Side-chain replacements in an antibody Fv designed against an Smr domain-containing protein

Target, an Smr domain-containing protein from the PVC group: MRTIPEYDLHPRGTHVDAALASLERYVSSARAHGPALFAVITGYGSGGGTSRIKEAVLAACAVYRRQNHIRGYLDGEYAGDIFSMQALAFPRLAELPPLYKRSPNPGLVFICI

Starting Fv: VH: QVQLQQSGADLVRPGASVKLSCTASGFSVTNNKIHWVKQRPEQGLEWIGRILPKYSYTKYAPKFQDKATLTADTSSNTAYLQLSSLTSEDTAVYYCGRLDENESWGQGTTLTVSS VL: DIVMTQSQKLMSTSVGDRVSITCKASQIIDIVVAWYQQKPGQSPKPLIYLASNRFTGVPDRFTGSGSGTDFTLTINNVQSDDLADYFCLQGYSDPLTFGAGTKLELK

Numbering is sequential along each chain. The site on the target combined loops (Y44, G47 to T50, D81 to S84, S103 to P106) with helical residues (K54, E77, Y78, M85, L88, R102). At the start, VH CDR-H2 lay across the Y44, G48 and P106 region, VH K33 and R50 paired with target E77, and CDR-H3 and VL met target I82, F83 and M85.

All structures and effects were computed, with designs judged by interface scores and nothing measured experimentally. Each candidate was built on the baseline, the best design up to that point, and compared with it.

Candidate 1, VH Y57N with VL D30L, was far inferior by the score. VH Y57 had rested against target Y44, G48, E77 and P106 and hydrogen bonded to T50, while VL D30 had met M85. The variant could not be placed reliably, so its contacts were unknown. Asparagine has much less surface than tyrosine, but either replacement could have contributed.

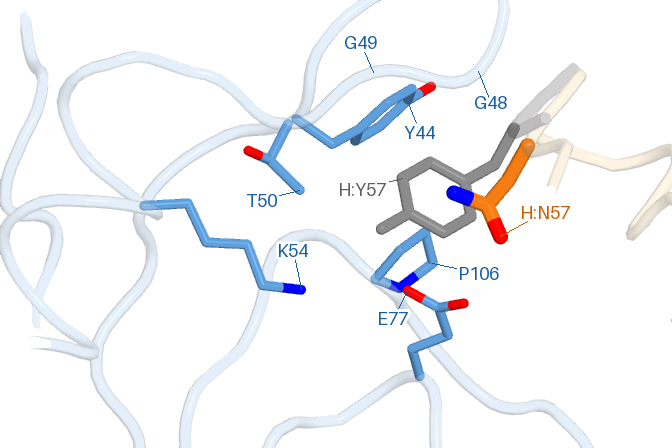
VH Y57N near target Y44, T50, E77 and P106, with the old side chain gray, the new one orange and target residues blue. Only one of the repeated predictions is pictured each time, with dashes for its possible hydrogen bonds; the discussion ignores those that don't recur across predictions.

Candidate 2 combined VH S56G, Y57K and L99T with VL D30I and was predicted to be harmful. VH K57 formed a salt bridge with target E77 but gave up Y44 and T50. The VH K33 bridge to E77 and the VH K59 bond to T50 also disappeared, so the new charge pair may merely have displaced an old one. VH G56 stayed marginal, and gains by VH T99 on target F83 and VL I30 on L88 did not rescue the set.

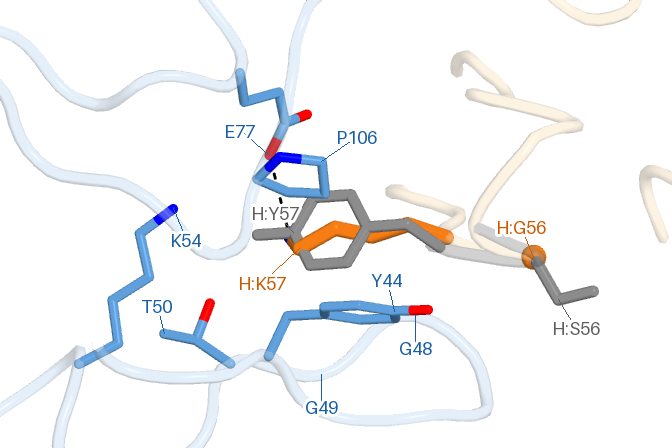
VH Y57K and S56G beside target Y44, G48, T50 and E77.

Candidate 3, VH S56T with D100L, scored level with the baseline and was not kept. VH T56 only grazed target G47, and L100 lay against F83 as the aspartate had. Leucine might seem the better partner for a phenyl ring, but the pair brought no net gain.

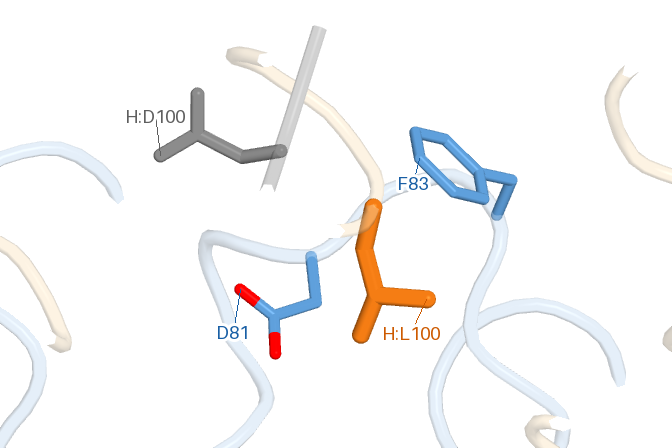
VH D100L with target D81 and F83.

In candidate 4, VH L52Q and T58S together were predicted to be very harmful. VH L52 had covered target P104 and P106, and T58 had hydrogen bonded to the backbone of G47 and G48. No dependable binding mode emerged. Serine keeps a hydroxyl, whereas glutamine puts a polar amide against nonpolar proline rings, making L52Q the likelier but unproven cause.

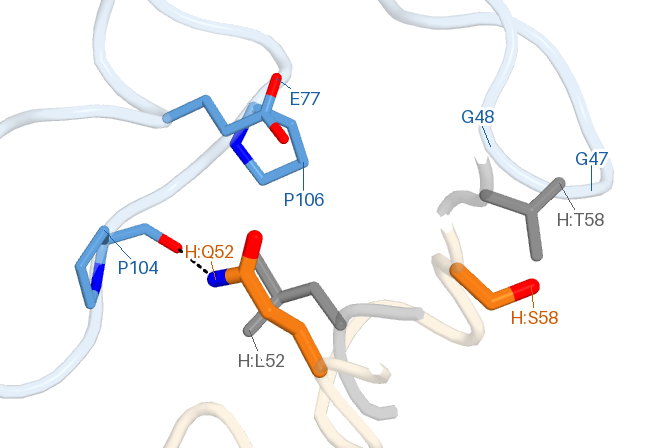
VH T58S and L52Q near target G47, G48, P104 and P106.

Candidate 5 carried VH Y55N alone and proved far inferior by the score. The tyrosine had nestled against target Y44, N105 and P106, with a backbone hydrogen bond to Y44. With asparagine the complex could not be modelled with confidence. Since any such backbone bond remained chemically possible, the missing ring was the probable reason.

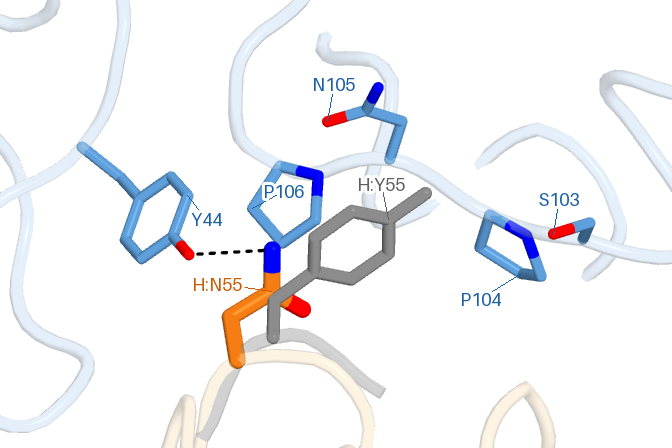
VH Y55N among target Y44, N105 and P106.

Candidate 6, VH L99I with VL D30N, was predicted to be helpful and became the baseline. VH I99 skimmed target F83 as the leucine had, and VL N30 still met M85. Removing a charge beside methionine may have helped, but the contacts did not explain the gain, and neither replacement was tried alone.

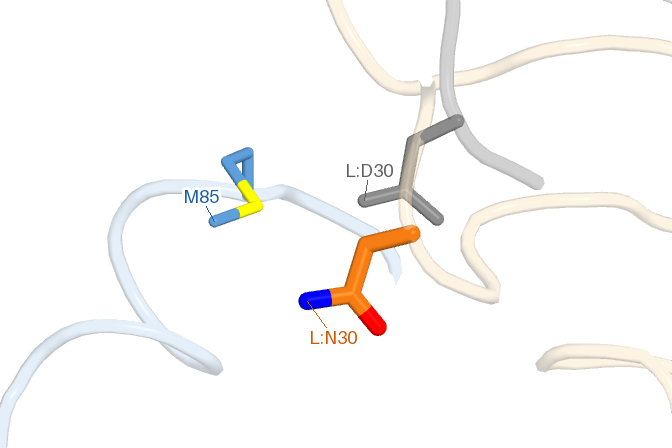
VL D30N next to target M85.

For candidate 7, VL L50V, the prediction was harmless, and the baseline stayed. Leucine had reached target F83 and L88, while the shorter valine kept only L88. VL Y49 picked up target I82, perhaps offsetting the loss.

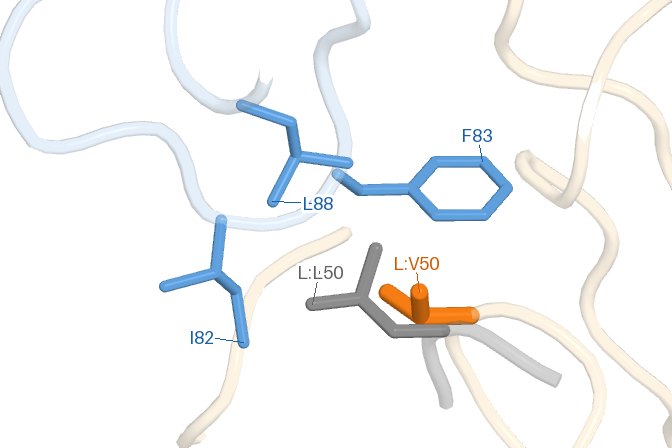
VL L50V with target I82, F83 and L88.

Candidate 8 made VH Y57N by itself and was inferior by the score. Asparagine hydrogen bonded to the target G48 backbone and still touched P106, but lost Y44, G49, T50 and E77. The VH K33 bridge to E77, the VH R50 bond to Y78 and the VH L52 contact with P106 went too. The tyrosine therefore seemed to steady its neighbours as well as supply contacts of its own.

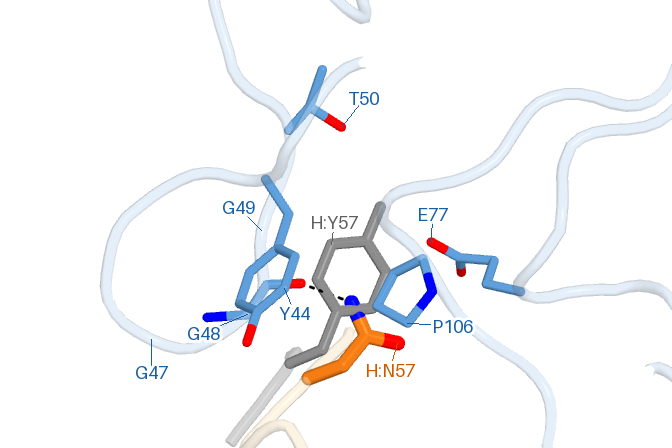
VH Y57N near target Y44, G48, T50, E77 and P106.

Candidate 9 brought together VH N31D, N32H, S56G and Y57L, with a strongly harmful predicted effect. VH D31 kept the bond to target S103, H32 added one to the R102 backbone, and G56 drifted out of contact. VL also gained contacts with target I82 and L88. However, VH L57 retained only E77 and P106, losing Y44, G49 and T50. Hydrophobicity alone may not substitute for tyrosine's reach, although the other replacements clouded that inference.

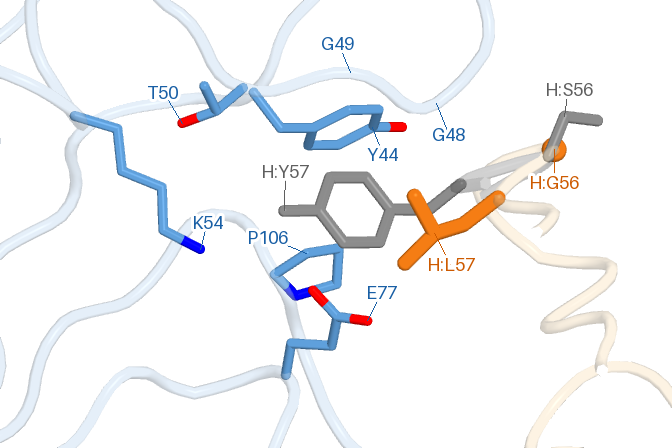
VH Y57L and S56G beside target Y44, T50, E77 and P106.

Candidate 10, VL L50M, was superior by the score and took over as the baseline. Methionine kept both target F83 and L88, while VL I31 gained L88 and VL Y49 gained I82. Its flexible, unbranched side chain plausibly let VL settle more closely onto this hydrophobic patch.

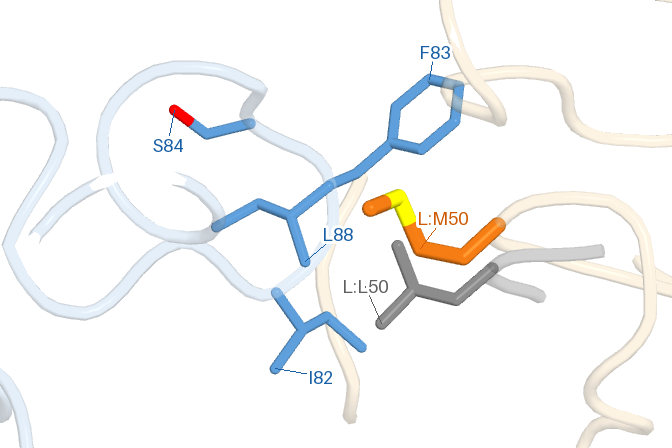
VL L50M with target I82, F83, S84 and L88.

Candidate 11, VH Y55F, made no real difference to the score and was not adopted. Phenylalanine held the same contacts with target Y44, N105 and P106. Taken with the asparagine result, this suggested that the ring mattered and the hydroxyl was dispensable.

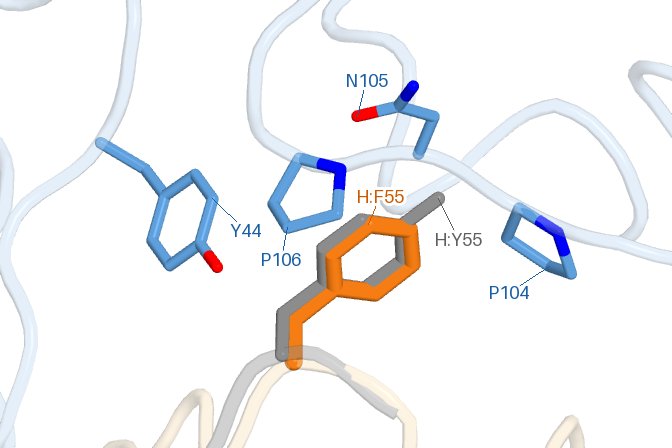
VH Y55F against target Y44, N105 and P106.

With VL V32I, candidate 12 came out inferior by the score. Isoleucine touched target F83 and M85 just as valine had, but neighbouring VL I31 lost L88. The extra carbon may have crowded a spot that valine already filled.

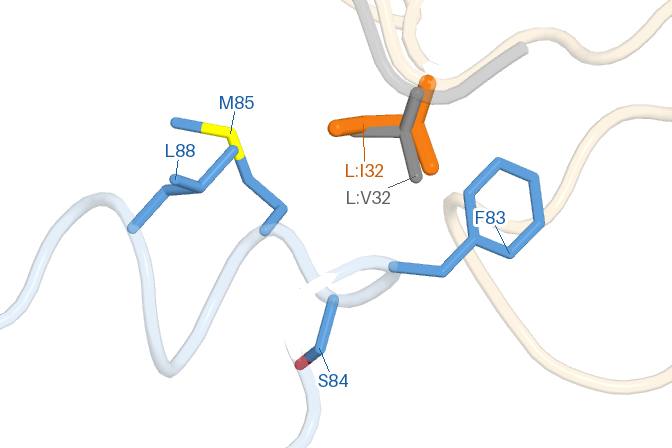
VL V32I near target F83, M85 and L88.

Candidate 13, VL G91K, was predicted to be harmless and was left out. Glycine had brushed target F83, whereas lysine found no lasting partner. F83 exchanged VL V32 and A34 for VH E101 and VL Y49. VH E101 also approached the like-charged target D81, and VH K33 lost its bond to the E77 backbone. These shifts apparently cancelled out.

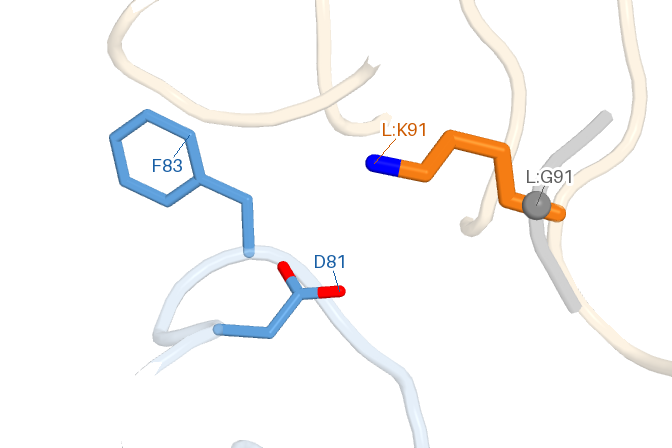
VL G91K with target D81 and F83.

Candidate 14 paired VH K33F with Y57N and was far inferior by the score. VH K33 had formed salt bridges with target E77 and D81, which phenylalanine cannot do. In this baseline, VH Y57 had contacted target Y44, E77 and P106 and hydrogen bonded to target K54. The variant's placement was too uncertain to read. Y57N had been harmful alone, so the lysine's share could not be measured separately.

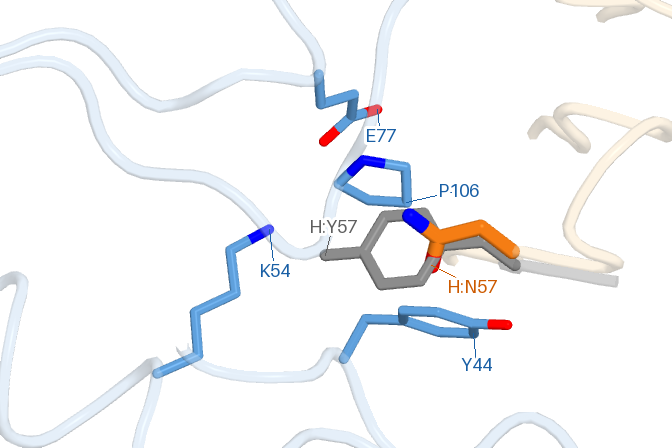
VH Y57N near target Y44, K54, E77 and P106, with the variant laid onto the earlier design's pose.

Candidate 15, VH R50H, L52R and Y57F with VL G91A, was predicted to be severely harmful. It gave no trustworthy complex. Histidine would probably fall short of the links from VH R50 to target E77 and Y78, arginine would put a charge against P104 and P106, and VH F57 lacked the hydroxyl to bond with target K54. VL G91 had been only a fringe contact. No single replacement could be blamed.

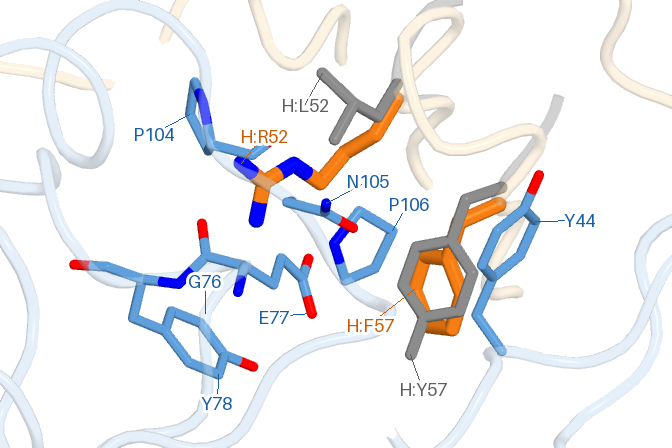
VH Y57F and L52R near target Y44, E77, P104 and P106, with the variant laid onto the earlier design's pose.

Candidate 16 joined VH V29F, Y55F and E103D with VL Y49M, was superior by the score and became the baseline. VH positions 29 and 103 had no steady target contact before or after, and F55 preserved the tyrosine's contacts. VL M49 added target F83 to I82, and VL V32 gained S84, although VL M50 lost L88. Y55F had been neutral alone, so a better fit by VL M49 was a reasonable guess, but indirect effects from VH F29 or D103 remained possible.

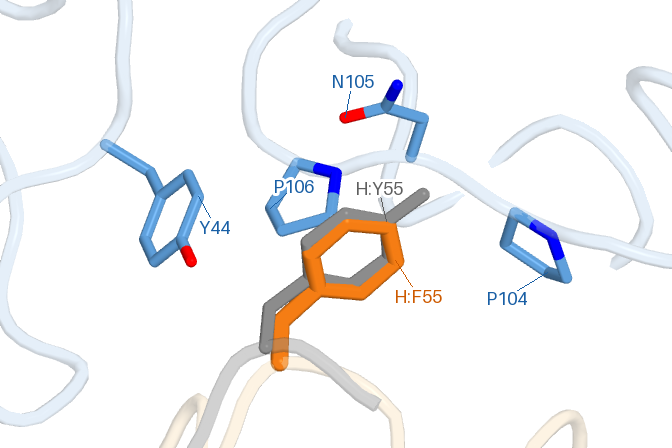
VH Y55F beside target Y44, P104, N105 and P106.

Candidate 16 was the best design overall, far superior to the start by the score and with a confidently modelled interface. It carried VH V29F, Y55F, L99I and E103D, and VL D30N, Y49M and L50M.

Final Fv: VH: QVQLQQSGADLVRPGASVKLSCTASGFSFTNNKIHWVKQRPEQGLEWIGRILPKFSYTKYAPKFQDKATLTADTSSNTAYLQLSSLTSEDTAVYYCGRIDENDSWGQGTTLTVSS VL: DIVMTQSQKLMSTSVGDRVSITCKASQIINIVVAWYQQKPGQSPKPLIMMASNRFTGVPDRFTGSGSGTDFTLTINNVQSDDLADYFCLQGYSDPLTFGAGTKLELK

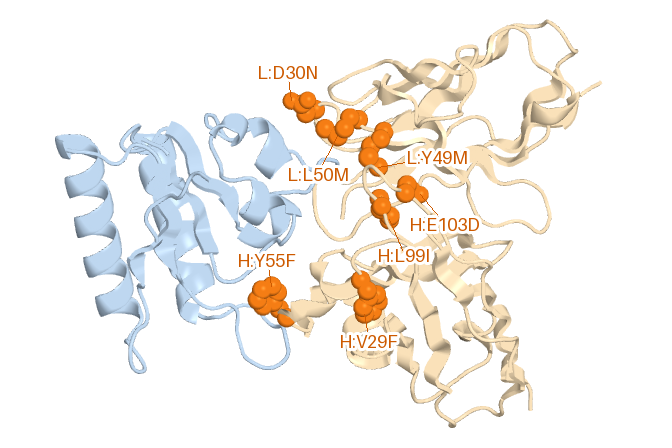
The final complex, with the target pale blue, the binder pale orange and side chains that differ from the start as orange spheres.

For this target, the predictions favored aromatic rings against Y44 and P106: tyrosine or phenylalanine at VH 55, and tyrosine at VH 57, where the hydroxyl could reach target T50 or K54. The best design also kept VH L52 on the target prolines, positive VH K33 and R50 at the acidic patch of E77 and D81, and hydrogen bonds from VH N31 and K54 to S103, T58 to G48, and K59 to T50. None of those was varied alone, so their importance was less certain.

Around target I82, F83 and M85, the predictions favored well-fitted nonpolar side chains: methionine at VL 50 and the compact valine at VL 32, with VL M49, VH I99 and neutral VL N30 supported only in combinations. They argued against asparagine at VH 55 or 57, isoleucine at VL 32 and, more tentatively, polar or charged residues at VH 52. A new salt bridge or hydrogen bond did not pay off when the fit around VH 57 was lost along the way.